Biochemist: The target is a DNA-binding PadR family transcriptional regulator from Catenuloplanes.

Target sequence: MNPIRVTPVVADVLAVFLRDPAAERYGLDLIRGSGHAGGTVYPILFRLRAGGWAEARWEDAGDRPARRRYRLTGDGIRTAVGGVA

Starting minibinder: DEEEEEELEDLIILYDNASEKLFEIIVKALAEKGADDEETINRVYNKVFGPYSDILKDEKIDIKELKKVVKALESIAEVAGVDKEKFKKLINQ

Co-folded model of the target and the binder:
């Protein structure tokens, strides 16, 4: 799989992360914040992770469904700043 | 109602999980066929997932409708993961 290209749609998703790069995001946050549907956002998240620009971790949830939290890596932040600007 | 809000939150989490799992399964299935270029992966994923992709855009989400969508996505992911012949027919590849 080739590294993701920073298209305008990808830039919209990256911009949500860049509002506060220290904050971990849920998929819903990225959908609502970017203005793009899940059919667009989830493929982008998968490709960002595959390229080493984002990472995800499972939140400990006990009885409830575990939540996946996303953040940009250091490489992801550097690329996002260059691509969004 | 706090109980309804908690149920909605759980369903949204399950939707998120199923959506990403479906993408991963499609990538793996296409890789086994040597057809895992980005364009093909995105086309197949959006053909399968597209009908369900807008459920979370509305501020007022119908819990009954979201339950149906989650069940549908989980069923599609199961077919894609365990029966490649059925999945191939389903997506008309």
């Amino acid at each position: 799989m080739n590294p993701i290209r920073v298209t305008p749609v990808v830039a919209d998703v990256l911009a949500v992360f860049l509002r506060d790069p220290a904050a971990e995001r849920y998929g819903l946050d990225l959908i609502r914040g970017s203005g793009h549907a899940g059919g667009t956002v989830y493929p982008i998240l998968f490709r960002l992770r595959a390229g080493g620009w984002a990472e995800a971790r499972w939140e400990d949830a006990g009885d409830r469904p575990a939540r996946r939290r996303y953040r940009l890596t250091g490489d992801g932040i550097r690329t996002a700043v260059g691509g969004v600007a | 109602d706090e109980e309804e809000e908690e149920e909605l939150e759980d369903l949204i989490i399950l939707y998120d999980n199923a959506s990403e799992k479906l993408f991963e399964i499609i990538v793996k299935a296409l890789a086994e066929k040597g057809a895992d270029d980005e364009e093909t992966i995105n086309r197949v994923y959006n053909k399968v997932f597209g009908p369900y992709s807008d459920i979370l855009k509305d501020e007022k989400i119908d819990i009954k409708e979201l339950k149906k969508v989650v069940k549908a996505l989980e069923s599609i992911a199961e077919v894609a993961g365990v029966d490649k012949e059925k999945f191939k027919k389903l997506i008309n590849q």

Structural biologist: Every structure here, and every verdict on whether binding rises, falls or holds, is computed rather than measured.

Biochemist: Would you keep the binder mutant F49→H or drop it?

Structural biologist: Drop it; predicted binding suffers. F49, in the binder's second helix, lies against target G38 and G39, and with histidine the complex cannot be modelled reliably. Glycines leave backbone exposed, which a smaller, more polar ring may cover poorly.

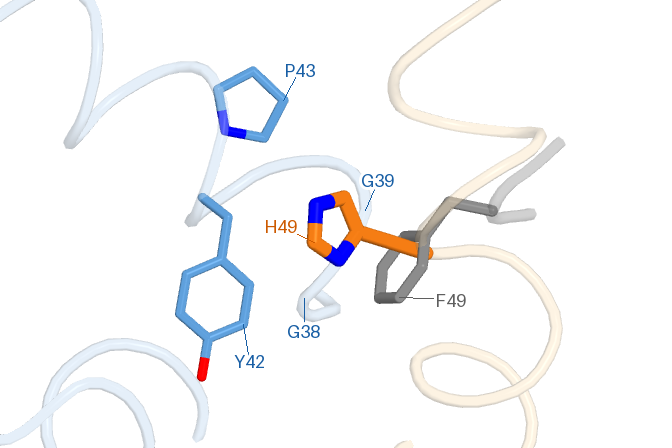
F49→H overlaid on the earlier pose near target G38 and G39, with the old side chain gray, the new one orange and target residues blue. Throughout, dashed lines are the polar contacts of just the one model drawn; the text counts only contacts that most of the models share.

Biochemist: Does F23→D/D54→Y bind more tightly than the running best?

Structural biologist: No; binding is predicted to be weaker, with no dependable pose. F23, in the binder's first helix, rests on target P43 and F46, whereas loop residue D54 only grazes target A37. A charge on that nonpolar patch is the likelier culprit, though neither change is isolated.

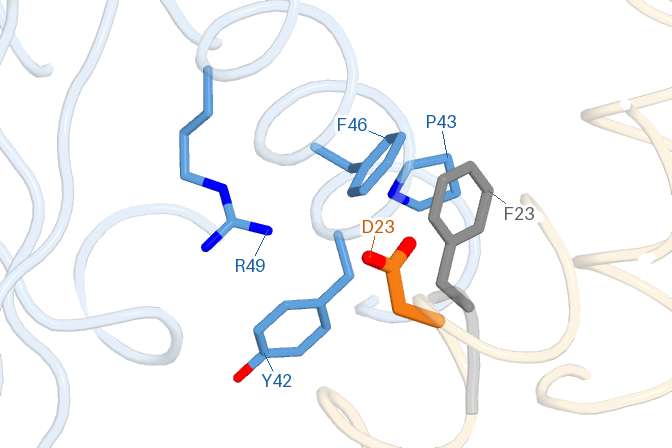
F23→D beside target Y42, P43 and F46.

Biochemist: How would D16→E/E20→D, both in the first helix, affect engagement with the target?

Structural biologist: It greatly strengthens predicted engagement and becomes the running best. D16 hydrogen-bonded to target Y42; the longer E16 instead reaches the target's L28 backbone and forms a salt bridge with R67. The shorter D20 keeps the bridges to target R49 and R68, trading a hydrogen bond to Y70 for packing on Y42. Binder E24 loses its salt bridges, while binder K57 and D58 gain contacts. The new lengths probably fit better, but the credit belongs to the pair.

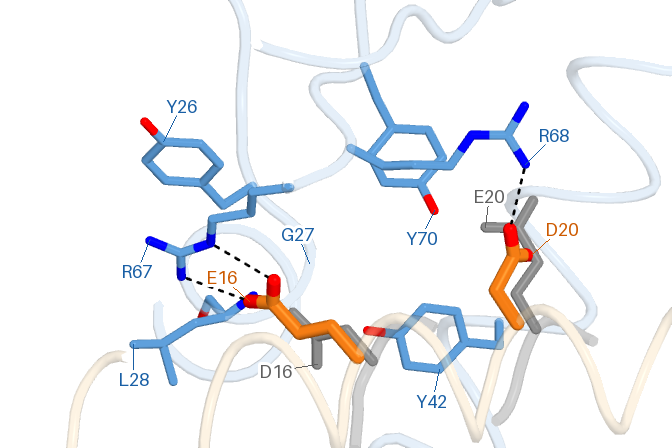
D16→E and E20→D among target L28, Y42, R67, R68 and Y70.

Biochemist: How should N46→K/S53→D/D58→N rank against the running best?

Structural biologist: Below it in predicted binding. Binder position 46 makes no lasting contact either way, and 58 keeps its backbone hydrogen bond to target R32. In the binder's loop, S53 bonds to the backbones of target G38 and G39, but aspartate retains only G39. That loss may matter, although the other changes could contribute.

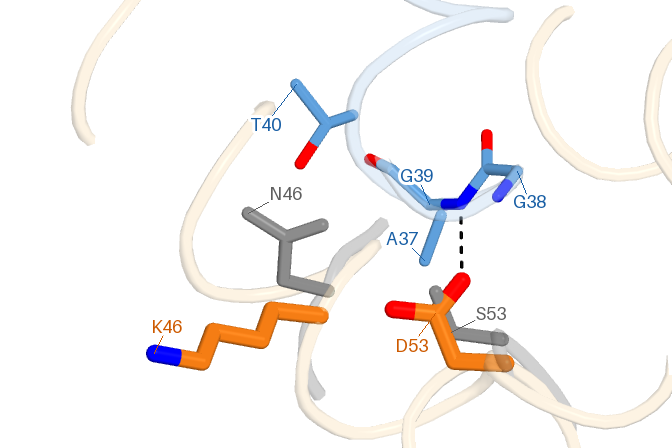
S53→D and N46→K near target G38 and G39.

Biochemist: Consider I13→E/D58→Y. Does it raise, lower or preserve binding?

Structural biologist: It lowers predicted binding sharply. Y58 keeps the backbone bond to target R32. I13, in the first helix, packs against target P65 and R67; glutamate turns to polar contacts with target W58 and R68. Binder I12 and L14 also lose their packing, and E16 its backbone partner. The new bonds apparently cannot replace that close fit.

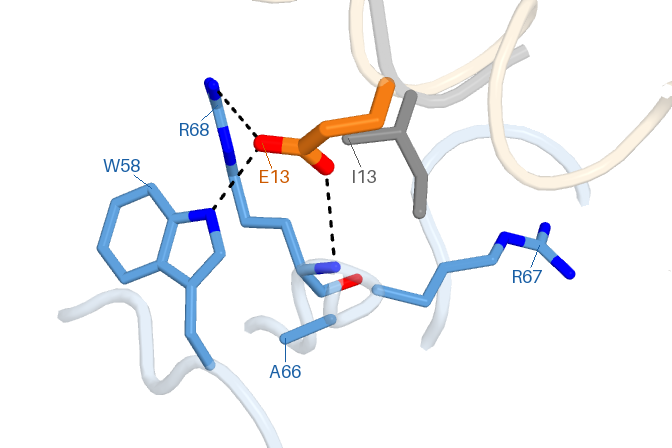
I13→E near target W58, R67 and R68, with the old binder overlaid on the new pose.

Biochemist: Is E6→W/I13→Y/L14→M one to keep?

Structural biologist: Drop it; predicted binding suffers badly, and no trustworthy pose emerges. All three original residues meet one target loop: E6 at R64, I13 at P65 and R67, and L14 at P65. Bulkier replacements may crowd it, but I cannot single one out.

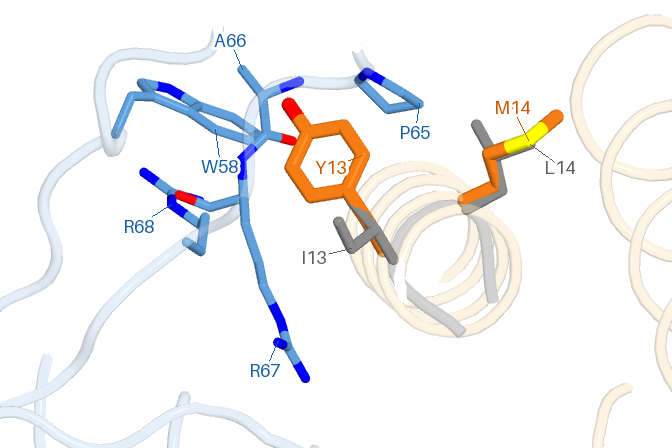
I13→Y and L14→M overlaid on the earlier pose beside target P65 and R67.

Biochemist: Does F23→M bind more tightly than the running best?

Structural biologist: Yes, it is predicted to, and it carries forward. Methionine keeps phenylalanine's contacts with target P43 and F46. Elsewhere, binder E16 now touches target G27, binder Y45 meets target Y42, and binder N46 hydrogen-bonds to the target's G39 backbone. A flexible nonpolar chain may let both helices settle closer.

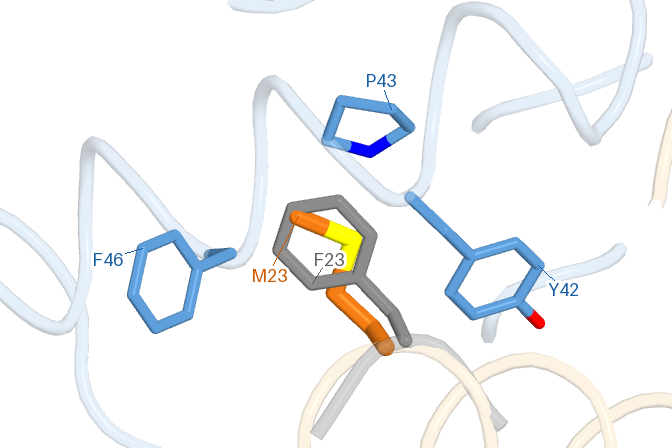
F23→M against target Y42, P43 and F46.

Biochemist: What would K33→Q/Y45→F/K57→L do to engagement?

Structural biologist: It strengthens predicted engagement, so this is the new running best. Binder position 33 stays out of steady contact. F45, in the second helix, covers target G39, Y42 and P43 just as tyrosine did. In the loop, L57 adds target I31 and G35 to lysine's H36 and A37. Binder L56 also reaches I31, and binder E24 regains its bridge to target R49. More nonpolar contact could explain the gain, but no single change can claim it.

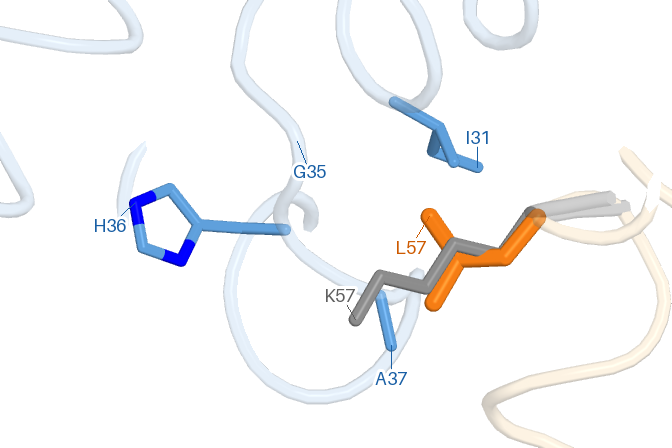
K57→L beside target I31, G35, H36 and A37.

Biochemist: Where does E38→K/F45→L rank?

Structural biologist: Far below the running best in the predictions. E38, in the second helix, forms a salt bridge with target R47, and lysine puts like charges together there. L45 retains target P43 but loses G39 and Y42, while binder N46 also lets go of G39. Either change could hurt.

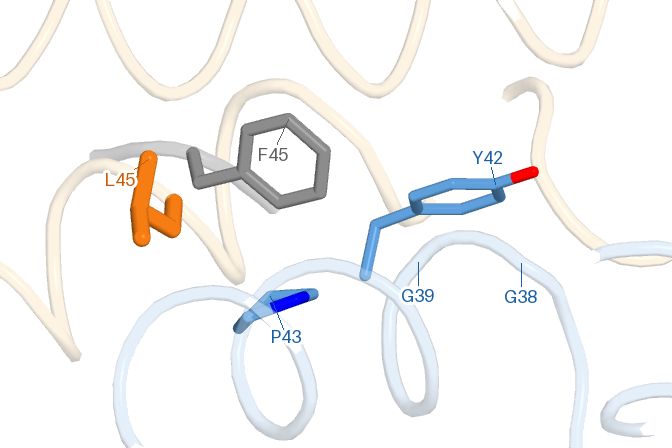
F45→L near target G39, Y42 and P43.

Biochemist: Consider E38→D. Does binding rise, fall or hold?

Structural biologist: It holds in the prediction, so E38 stays. Aspartate still packs against target R47 and forms the salt bridge, suggesting that either length of acid will serve.

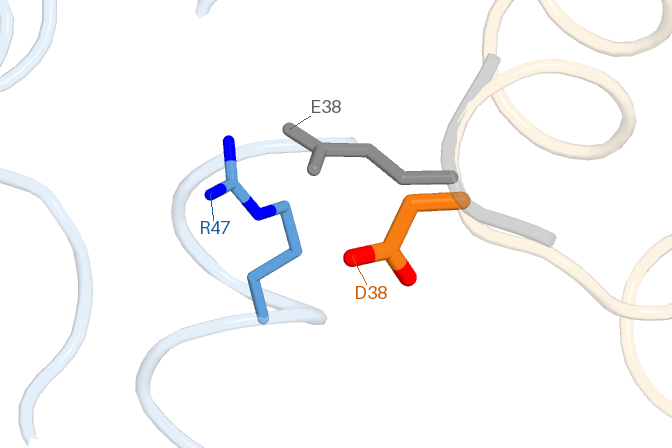
E38→D beside target R47.

Biochemist: Would you keep or drop F45→L on its own?

Structural biologist: Drop it; predicted binding falls steeply even with E38 intact. Leucine again touches only target P43. The first helix gains some contacts, but binder D10, I12 and L14 lose their packing. The broad ring seems necessary to span target G39, Y42 and P43 and seat the whole binder.

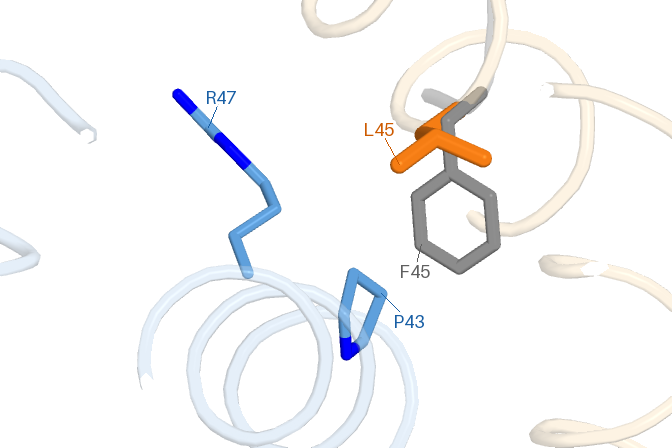
F45→L near target P43 and R47, with the old binder overlaid on the new pose.

Biochemist: Is E9→L/E16→Q/F49→K a tighter binder than the running best?

Structural biologist: No; predicted binding is far weaker, and the binder's placement is uncertain. The changes remove the charges that pair E9 with target R64 and E16 with target R67, along with the ring over target G38 and G39. Any of these losses might be responsible.

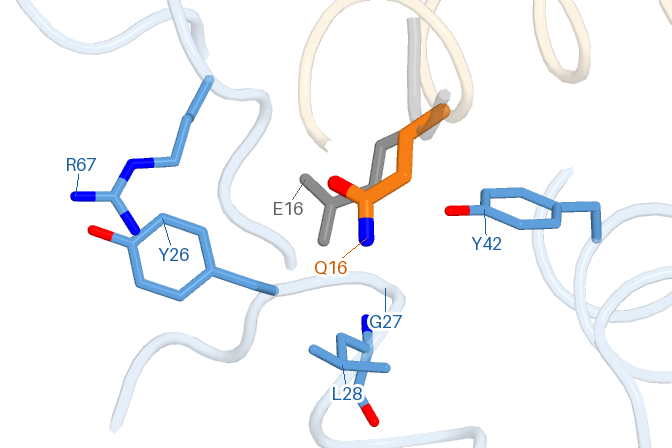
E16→Q near target G27, L28 and R67.

Biochemist: How would F49→Y/S53→T alter engagement?

Structural biologist: Predicted engagement is essentially unchanged, and the running best stands. Tyrosine covers target G38 and G39 as phenylalanine does. Threonine keeps both of serine's backbone partners and adds a contact with target A37. Conserving the six-membered ring and the small hydroxyl residue appears sufficient.

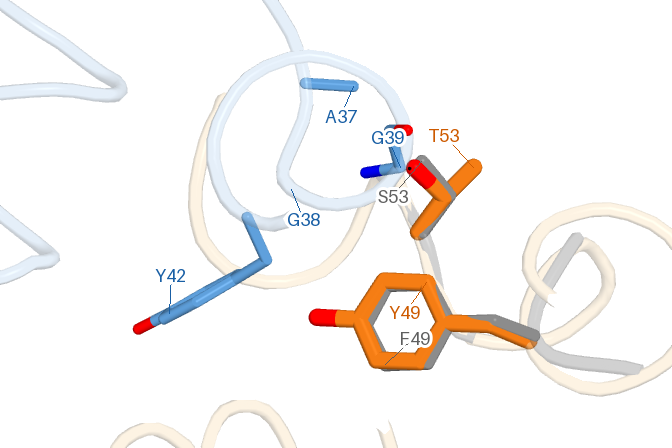
F49→Y and S53→T near target A37, G38 and G39.

Biochemist: How would you rank F49→L against the running best?

Structural biologist: Below it in predicted binding. Leucine still touches target G38 and G39, but nearby binder N46 loses its hydrogen bond and packing with G39. Together with the histidine and tyrosine mutants, this suggests that the glycines favor a broad, flat ring.

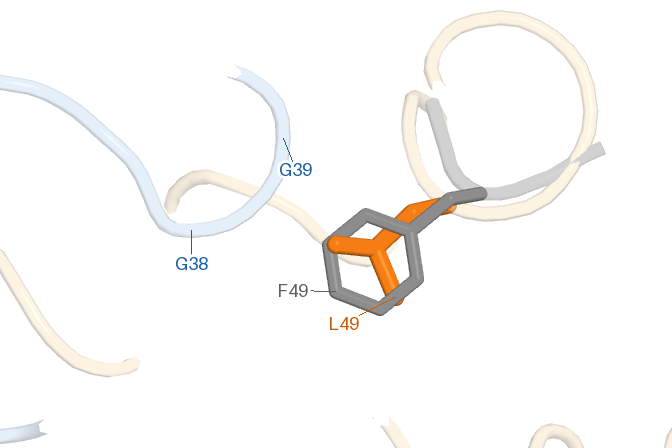
F49→L against target G38 and G39.

Biochemist: Take I12→L/E38→Y/S53→V. Does it raise, lower or preserve binding?

Structural biologist: It lowers predicted binding greatly. L12 still meets target L28. Y38 packs on target P43 and R47 but forfeits the salt bridge, and V53 loses serine's bonds to the target glycines. Binder E6 and D10 also lose contacts with target R64. The missing polar anchors are plausible causes, though their effects are not separated.

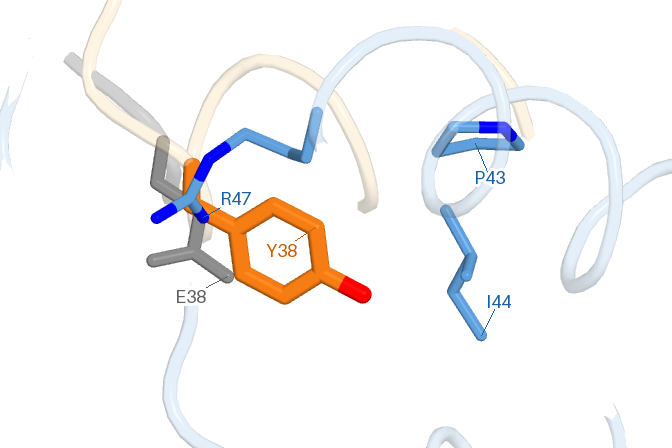
E38→Y beside target P43 and R47.

Biochemist: Keep or drop L14→R/F49→M/L56→I?

Structural biologist: Drop it; predicted binding is much worse. R14 abandons leucine's contact with target P65, and M49 only brushes G39 of the target's glycine pair. In the loop, I56 preserves leucine's contacts with target L28, I31 and R32, so I suspect the first two changes.

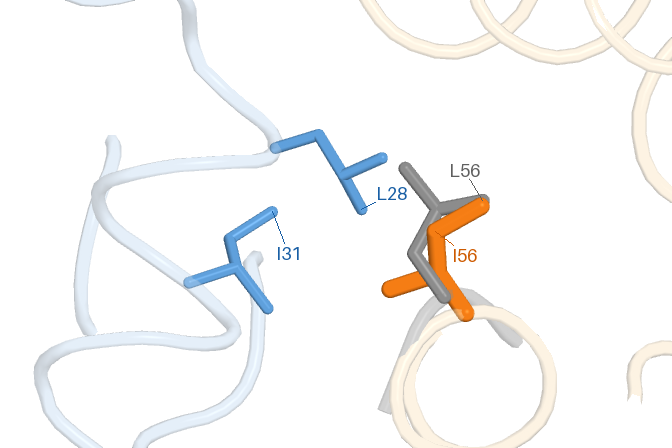
L56→I against target L28 and I31.

Biochemist: Does E38→R/F45→R/I61→K bind more tightly than the running best?

Structural biologist: No; predicted binding is much weaker, without a credible pose. Loop residue I61 hardly reaches target R32. More plausibly, R38 repels target R47 where glutamate attracted it, and R45 puts a charge where a ring covered target G39, Y42 and P43.

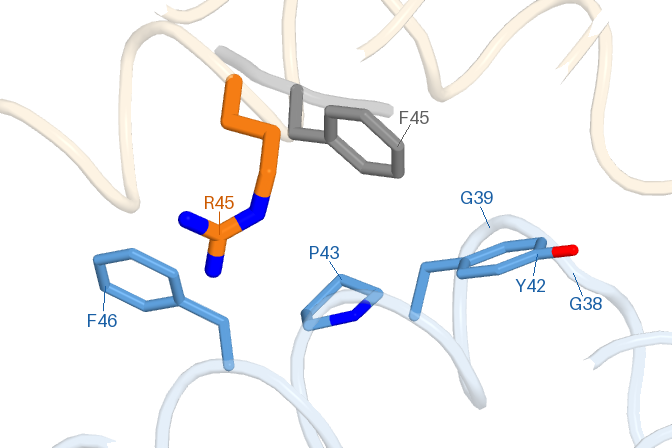
F45→R near target G39, Y42 and P43.

Biochemist: What does D54→N/L57→K do to engagement?

Structural biologist: It leaves predicted engagement about the same, so neither change is adopted. Binder position 54 still just skims target A37. Restoring lysine at 57 keeps target H36 and A37 but gives up I31 and G35. Those extra contacts therefore look dispensable, which cautions against crediting leucine with the earlier gain.

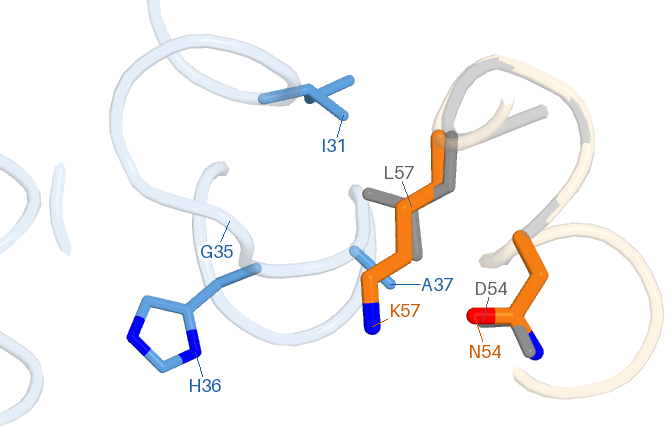
L57→K and D54→N near target I31, G35, H36 and A37.

Biochemist: Which design is best overall?

Structural biologist: The one carrying D16→E/E20→D/F23→M/K33→Q/Y45→F/K57→L. It is predicted to bind far better than the start, with a confidently modelled interface.

Its sequence: DEEEEEELEDLIILYENASDKLMEIIVKALAEQGADDEETINRVFNKVFGPYSDILLDEKIDIKELKKVVKALESIAEVAGVDKEKFKKLINQ

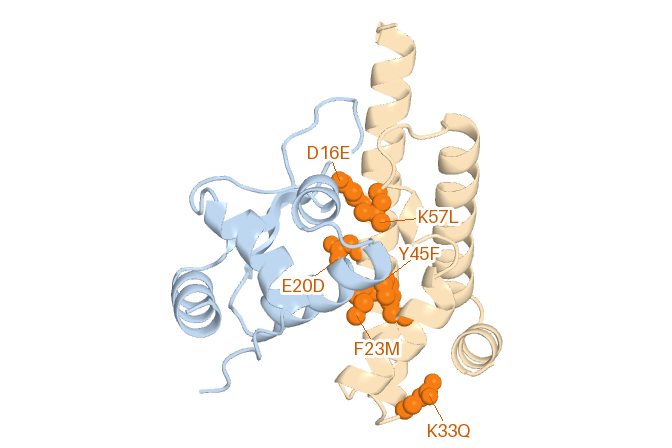
The final complex, with the target pale blue, the binder pale orange and side chains that differ from the start as orange spheres.

Biochemist: What does this target want from a binder?

Structural biologist: The predictions favor a nonpolar center flanked by acids. In the center, they favor binder M23 on target Y42, P43 and F46, a ring at binder 45 spanning target G39, Y42 and P43, and phenylalanine or tyrosine at binder 49 over the target's glycines. Serine or threonine at binder 53 bonds to the backbone there.

Around that, the favored design pairs binder E9 and D10 with target R64, E16 with target R67, D20 and E24 with target R49 and R68, and either acid at 38 with target R47. Binder I13 and L14 supply nonpolar packing on target P65, and binder I12 and L56 on target L28. Binder positions 54 and 57 seem more forgiving.

The clearest things to avoid are leucine at binder 45 or 49 and histidine at 49, each unfavorable alone. Mutants with several changes also argue, less directly, against charges at 13, 14, 23 or 45, a basic residue at 38, and losing the hydroxyl at 53.